Biochemist: The target is a polyketide cyclase from Kocuria: MAESSIVEFEERLIIHAPANVVERMLVDAPALPQWRTCMRENVETSDPIMRPGTTVTFVTTQYGLHFDYIQIVSQYIPGQTLAYRTTKGLFFIDTTYEWVEDHGSTRLTCHYRLCVPKNKQFIKRLVERSFQNQSRDDNKNLKHLLETGAQRYRAASDLTPDEPRLESLT

The starting binder is a nanobody: QLQLVESGGGLVQAGGSMRLSCAASGSSGFLVWGWHRQAPGKQRELVAAIINKDTEYDDSVKGRFTISRDNTKNTVYLQMNSLKVEDTAVYYCARYGFFDTDKIYWGQGTQVTVSS

Here is the predicted structure of the unmutated complex.
């Protein structure tokens, strides 16, 4: 019963950048809008560094609708893992990133687990497909930004937010 | 409150085509539209659903039915081709609530009758 309401999948990718560079982008909360397609509007973070307890609030416009989403960092193990949970949004989503350096490149594994409400089980396959498409697009954006150097974010060492340098991309 | 107004049902010969429309009035805020149907003595079942550009169909209608939406008219459509007698049912459009509500907003239903 409960397991029929759970959708899980992984995406694996090779990013041609060192692991410390990949990690810096992943933990840079102000940089999230540069690669997560749903976070282009009204993004607010509780801390410029992604650490357990950091919240990211955003409004999605990807579906022609305005939803408030809240995500919270649930785990961060430097050099290894970053995880989030969605606490407000369309569906509850657990996301885990794991990475390891391999010959100057980074192997990134993205694990996703989401729950579809019981009274909406009839659209489970549609929800799964829609989320898979979105996650693939986000991961492509992340890979592209890191490999081409087209990044718009503050350095992770700056703990007090200023105006992000999002317009510095070429 | 959200109201859904369906149109396009009626009588059609087997092998024929029909297009259902469902227009929403009131506030928006839902990502997912669906069409369901209920044949006499049977439970209401999903026919097709759409989130943005992604669609899902019941296996019995794949290749014959197409769901689409027009956001400028706040309207969802169901194009039904190659109709069969077993497609006879009351068809309901729906919008699905999420977050803190389990509400599903239903239209009044429109009868589709396929004669042989």
């Amino acid at each position: 019963m409960a397991e029929s309401s759970i959708v899980e999948f992984e995406e694996r990718l090779i990013i041609h950048a060192p692991a410390n560079v990949v990690e810096r982008m992943l933990v840079d909360a102000p940089a999230l809008p540069q690669w997560r397609t749903c976070m282009r509007e009204n993004v607010e973070t509780s801390d410029p560094i992604m650490r357990p307890g950091t919240t990211v609030t955003f409004v999605t416009t990807q579906y022609g609708l305005h939803f408030d989403y809240i995500q919270i960092v649930s785990q961060y193990i430097p050099g290894q893992t970053l995880a989030y949970r969605t606490t407000k949004g369309l569906f509850f989503i657990d996301t885990t990133y794991e990475w390891v350096e391999d010959h100057g490149s980074t192997r990134l594994t993205c694990h996703y687990r989401l729950c579809v409400p019981k009274n909406k089980q009839f659209i489970k396959r549609l929800v799964e497909r829609s989320f898979q498409n979105q996650s693939r697009d986000d991961n492509k954006n992340l890979k592209h930004l890191l490999e081409t150097g087209a990044q718009r974010y503050r350095a992770a060492s700056d703990l007090t937010p200023d105006e992000p340098r999002l317009e510095s991309l070429t | 409150q959200l109201q859904l107004v369906e149109s396009g049902g009626g009588l059609v010969q087997a092998g024929g085509s029909m297009r259902l429309s469902c227009a929403a009035s009131g506030s928006s805020g839902f990502l997912v539209w669906g069409w369901h149907r209920q044949a006499p003595g049977k439970q209401r079942e999903l026919v097709a659903a759409i989130i943005n550009k992604d669609t899902e169909y019941d296996d019995s209608v794949k290749g014959r039915f197409t769901i689409s939406r027009d956001n400028t008219k706040n309207t969802v459509y169901l194009q039904m081709n190659s109709l069969k007698v077993e497609d006879t049912a009351v068809y309901y459009c729906a919008r699905y609530g999420f977050f803190d509500t389990d509400k599903i907003y239903w239209g009044q239903g429109t009868q589709v009758t396929v004669s042989s």

Where do they meet?

Structural biologist: Every structure and change in binding here comes from a computational model, and none is measured. Numbering is sequential along each chain rather than by an antibody scheme. The binder's CDR1 lies against target Y63 and L90, CDR2 follows the helix bearing R125, L126 and R129, and CDR3 reaches F67 and the loop around K120. Binder framework residues H36 and L46 cover target F122. Each candidate mutates the incumbent, the best design so far.

Biochemist: What comes of E to W at position 56 in CDR2, with Y to W at position 96 and F to Q at position 99 in CDR3?

Structural biologist: The modelled interface deteriorates sharply. Binder E56 forms salt bridges with target R125 and R129, Y96 rests on the target's K120 loop, and F99 touches its F67. The mutant cannot be placed reliably, so no single mutation takes the blame.

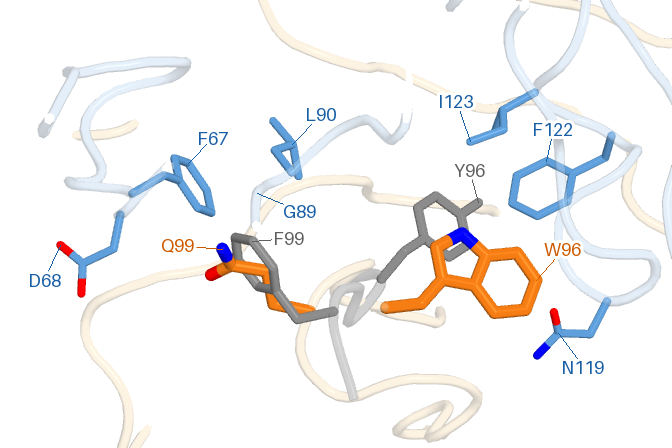
F to Q at position 99 and Y to W at position 96, with old side chains gray, new ones orange, and target residues, including F67, F122 and I123, blue. In every panel, a dashed line is a polar contact in that particular model; the text counts only contacts that most of the models share.

Biochemist: And G to S at position 29, in CDR1?

Structural biologist: That is predicted to be harmless, but no gain, so the incumbent stays. Either residue only grazes target L65 and F67.

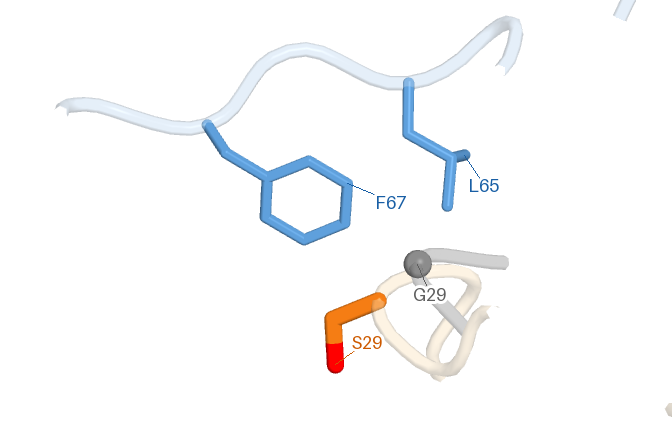
G to S at position 29, beside target L65 and F67.

Biochemist: How about D to L at position 102, in CDR3?

Structural biologist: It is predicted to be very harmful. The aspartate pairs with target K120 and contacts N119. Leucine cannot form that salt bridge, a possible cause, though the mutant's placement is uncertain.

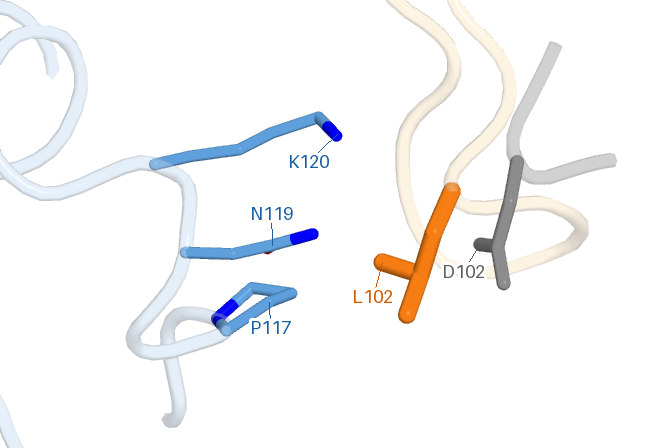
D to L at position 102, near target P117, N119 and K120.

Biochemist: What does G to K at position 97 do in that loop?

Structural biologist: The modelled interface deteriorates. The glycine's backbone hydrogen-bonds to target K120. A long, positive side chain might crowd or repel that lysine, but there is no dependable pose to check.

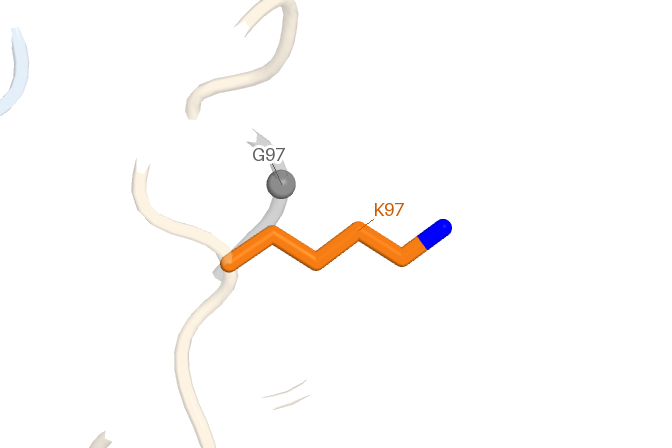
G to K at position 97, with no target residue close enough to draw.

Biochemist: Suppose we combine L to K at position 31, in CDR1, and I to H at position 51, in CDR2?

Structural biologist: The pair is predicted to be severely harmful, and no trustworthy arrangement emerges. Both original residues touch target Y63, with the leucine also reaching L90 and the isoleucine L126 and V127. Polar replacements probably suit this greasy surface poorly.

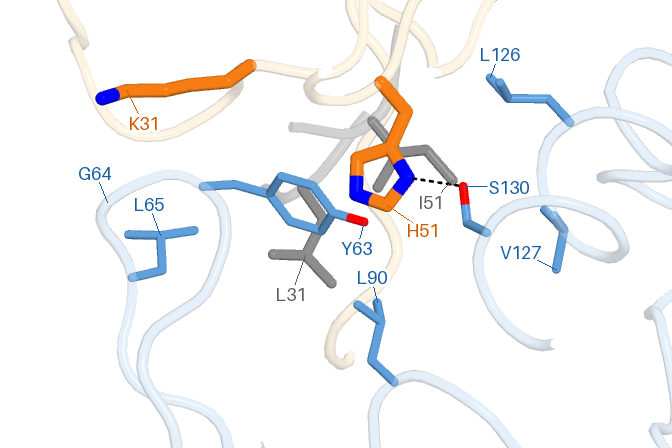
L to K at position 31 and I to H at position 51, among target Y63, L90, L126 and V127.

Biochemist: What about one mutation per CDR: S to T at position 28, E to L at position 56 and K to R at position 103?

Structural biologist: The modelled interface improves, and all three carry forward. Position 56 trades its salt bridges for nonpolar contact with target I123, while still touching L126. Binder T28 has no stable partner, and R103 only brushes target K120. The leucine is a plausible contributor, but its effect is not isolated.

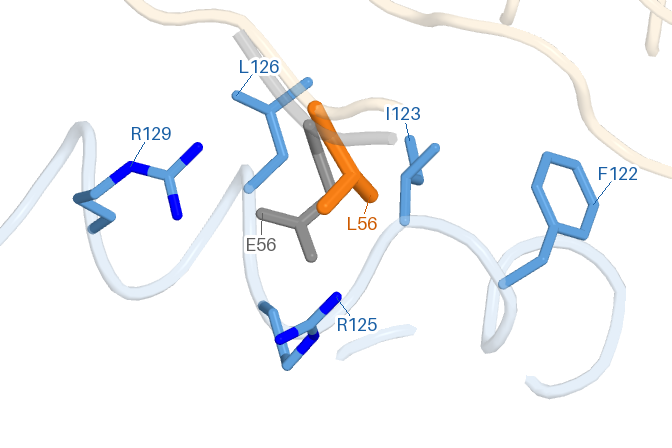
E to L at position 56, beside target I123, R125, L126 and R129.

Biochemist: And F to G at position 99, in CDR3?

Structural biologist: This is predicted to be helpful, and it joins the incumbent. The ring's contacts with target T87, K88, G89 and F92 give way to a main-chain hydrogen bond with L90. Glycine may let the backbones approach more closely. Binder D102 also exchanges backbone hydrogen bonds for a salt bridge to target K120.

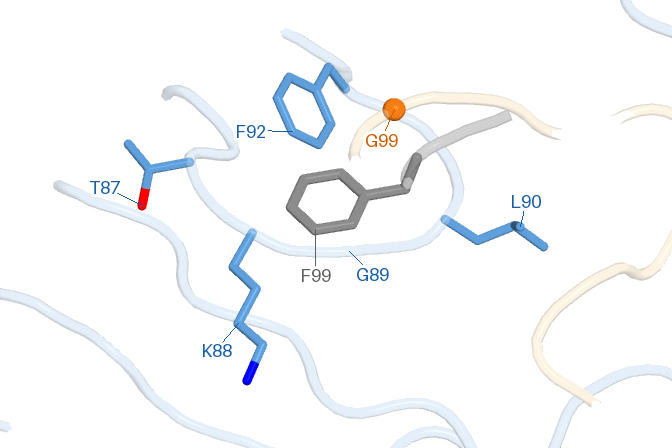
F to G at position 99, near target T87, K88, G89, L90 and F92.

Biochemist: What happens with L to P at position 31?

Structural biologist: The modelled interface holds level, so the incumbent keeps leucine. Proline retains target Y63, F67 and L90 but loses Q62 and L65. Elsewhere, binder R69 gains target Y63 while binder G99 loses its hydrogen bond, so the changes may cancel.

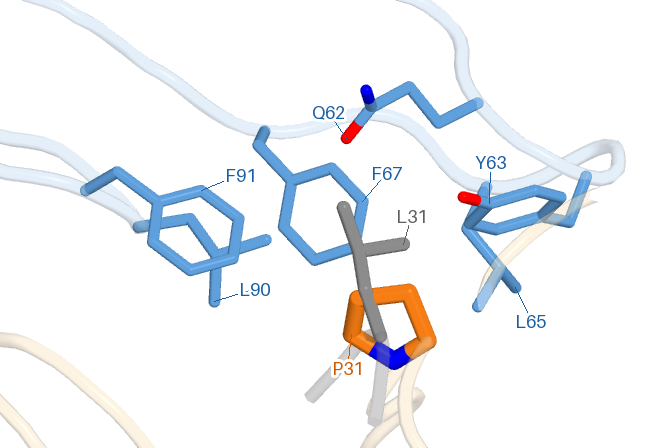
L to P at position 31, among target Y63, L65, F67 and L90.

Biochemist: Take G to A at position 29, N to S at position 52 in CDR2, and R to K at position 103. What follows?

Structural biologist: They are predicted to be harmless, without benefit, and are not kept. Alanine settles against target L65 and F67, serine adds a hydrogen bond to Y63, and position 103 stays peripheral. The added contacts don't explain the flat result.

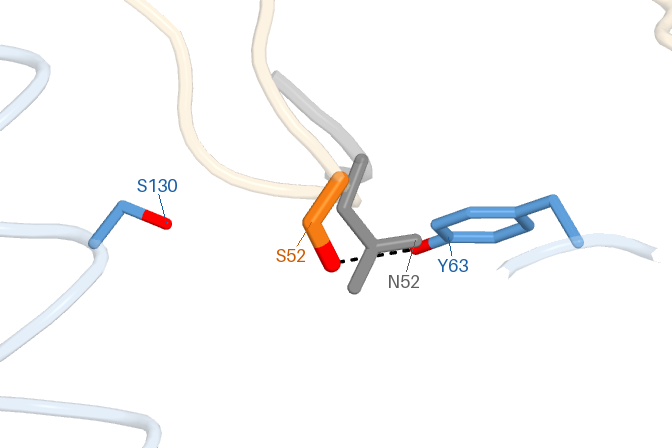
N to S at position 52, near target Y63 and S130.

Biochemist: What if L to P at position 31 comes with I to L at position 51?

Structural biologist: Then the modelled interface improves, and this candidate becomes the incumbent. Both new residues touch target Y63 and F91, and position 51 keeps its hold on the helix at L126, V127 and S130. Binder D100 also gains target F67 and K88. Since proline alone is neutral, leucine's different branching seems to matter, by itself or together with proline.

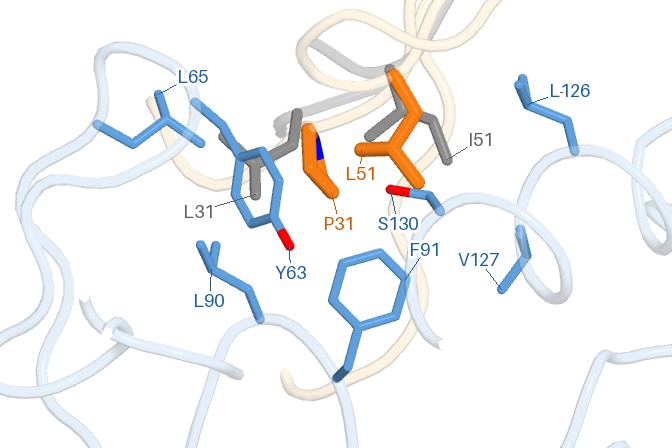
L to P at position 31 and I to L at position 51, among target Y63, F91, L126 and V127.

Biochemist: How do L to D at position 56, F to W at position 98 and D to Y at position 102 fare?

Structural biologist: Together they are predicted to be very harmful. Aspartate pairs with target R125 and R129 but gives up I123. Tryptophan, in CDR3, adds target L90 and V116, while tyrosine loses the salt bridge to K120. The losses may outweigh the additions.

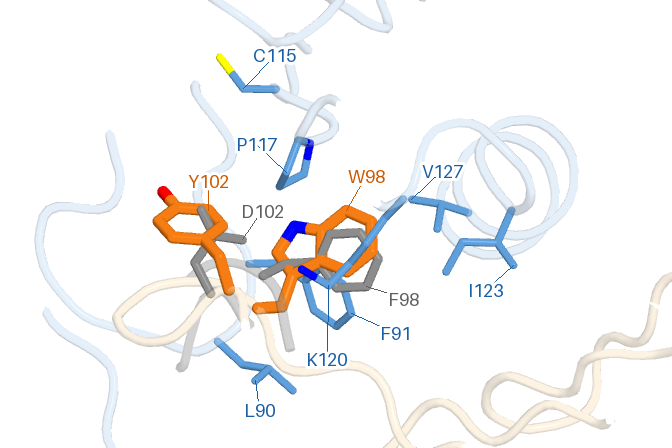
F to W at position 98 and D to Y at position 102, near target F91, P117 and K120.

Biochemist: And P to Y at position 31, G to D at position 97 and G to M at position 99?

Structural biologist: The modelled interface deteriorates badly, and the binder shifts. Position 31 lets go of target Y63 and F91, and the glycines' hydrogen bonds to K120 and L90 disappear. The larger side chains may not fit the earlier arrangement.

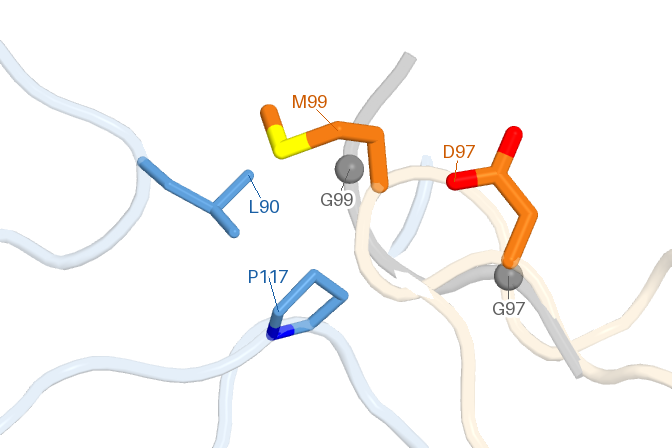
G to D at position 97 and G to M at position 99, near target L90 and P117, with the old binder laid onto the new pose.

Biochemist: Within CDR2, what about N to Q at position 52 and L to P at position 56?

Structural biologist: That candidate is predicted to be highly harmful. The asparagine lies against target Y63, and the leucine against I123 and L126. Proline could distort the backbone, but without a reliable pose that is conjecture.

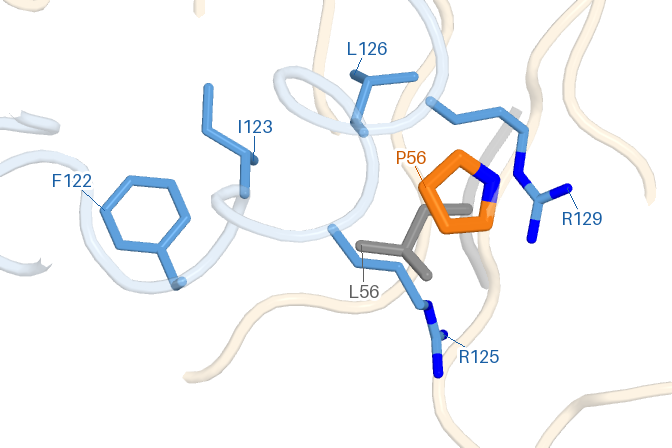
L to P at position 56, beside target I123 and L126.

Biochemist: Consider P to I at position 31, G to F at position 99 and I to E at position 104. What changes?

Structural biologist: The modelled interface deteriorates steeply. Glutamate, in CDR3, forms a salt bridge with target K120, but position 31 disengages, and phenylalanine touches target L90 without glycine's backbone bond. The new charge pair apparently cannot compensate.

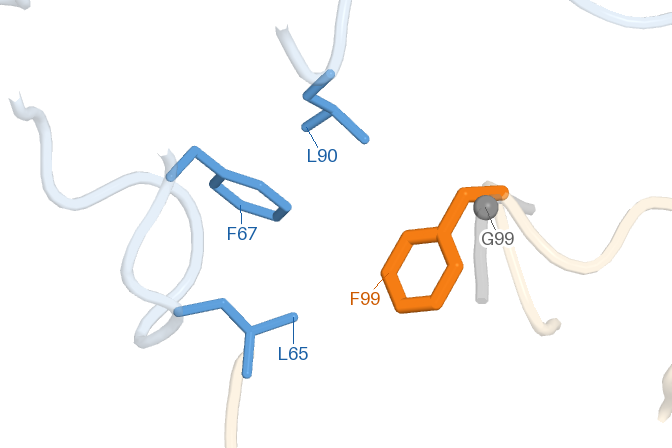
G to F at position 99, near target L65, F67 and L90, with the old binder laid onto the new pose.

Biochemist: What of P to W at position 31 with D to Y at position 102?

Structural biologist: This is predicted to be very harmful. Tryptophan meets target F67 and L90 instead of Y63 and F91. Tyrosine touches target P117 and makes backbone hydrogen bonds, but sacrifices the K120 salt bridge. Either mutation could be responsible.

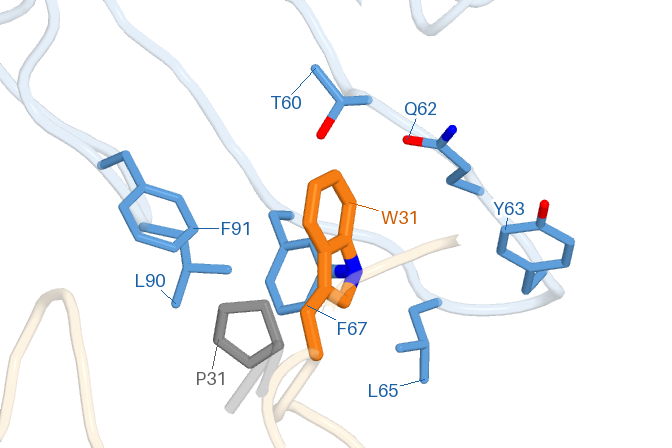
P to W at position 31, among target Y63, F67, L90 and F91.

Biochemist: And G to A at position 29, L to R at position 56 and Y to F at position 96?

Structural biologist: The modelled interface deteriorates greatly. Alanine rests on target L65 and F67, as in the earlier neutral candidate, and phenylalanine keeps tyrosine's partners. I suspect the arginine, which loses target I123 and brings positive charge near R125 and R129, though the missing tyrosine hydroxyl could also matter.

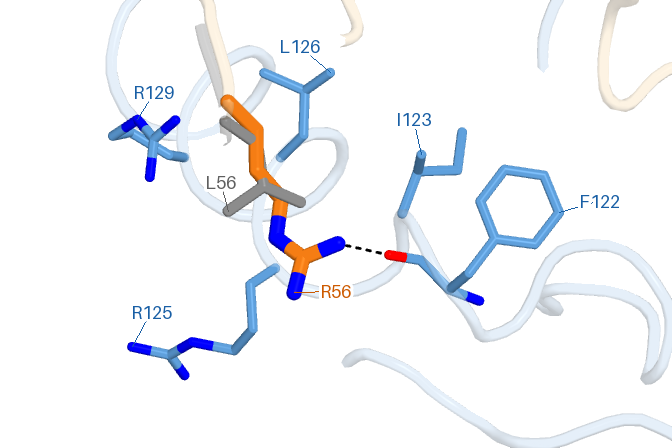
L to R at position 56, beside target F122, I123, R125 and R129.

Biochemist: What does Y to V at position 96 do?

Structural biologist: It is predicted to be harmful. Valine keeps target K120 and I123 but loses F122. Binder I104 picks up that contact, yet seemingly cannot replace the aromatic ring.

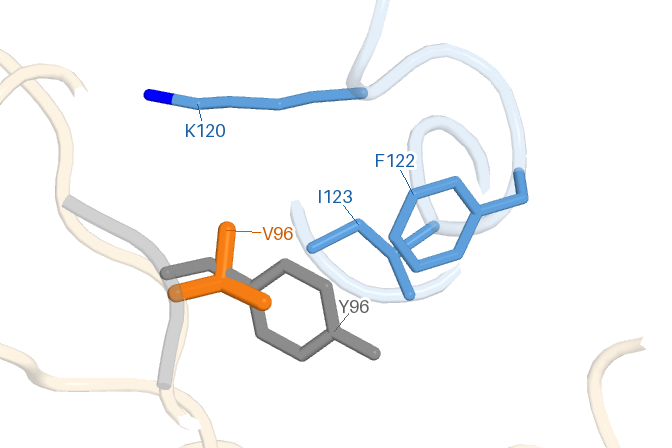
Y to V at position 96, near target K120, F122 and I123.

Biochemist: Which design comes out best?

Structural biologist: The incumbent carrying T28, P31, L51, L56, G99 and R103, whose modelled interface is confidently placed and greatly improved over the start: QLQLVESGGGLVQAGGSMRLSCAASGSTGFPVWGWHRQAPGKQRELVAAILNKDTLYDDSVKGRFTISRDNTKNTVYLQMNSLKVEDTAVYYCARYGFGDTDRIYWGQGTQVTVSS

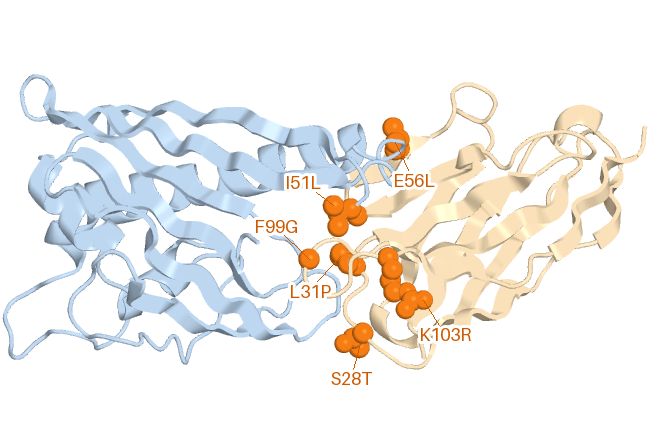
The final complex, with the target pale blue, the binder pale orange, and side chains that differ from the start as orange spheres.

Biochemist: So what does this target want from a binder?

Structural biologist: The predictions favor a nonpolar core. Binder P31 and L51 meet target Y63 and F91, L56 meets target I123 and L126, and F98 sits among target F91, P117 and V127. Aromatic Y96 joins the binder's H36 and L46 around target F122.

Around that core, they favor glycines at binder positions 97 and 99, whose backbones bond to target K120 and L90. Aspartates at 100 and 102 pair with target K88 and K120, and another at 54 hydrogen-bonds to target S130 and N133.

They disfavor lysine at 97, valine at 96 and leucine at 102. Less certainly, because these mutations come in combinations, they disfavor bulky aromatics or charge at 31, large side chains at 99, and charge or proline at 56.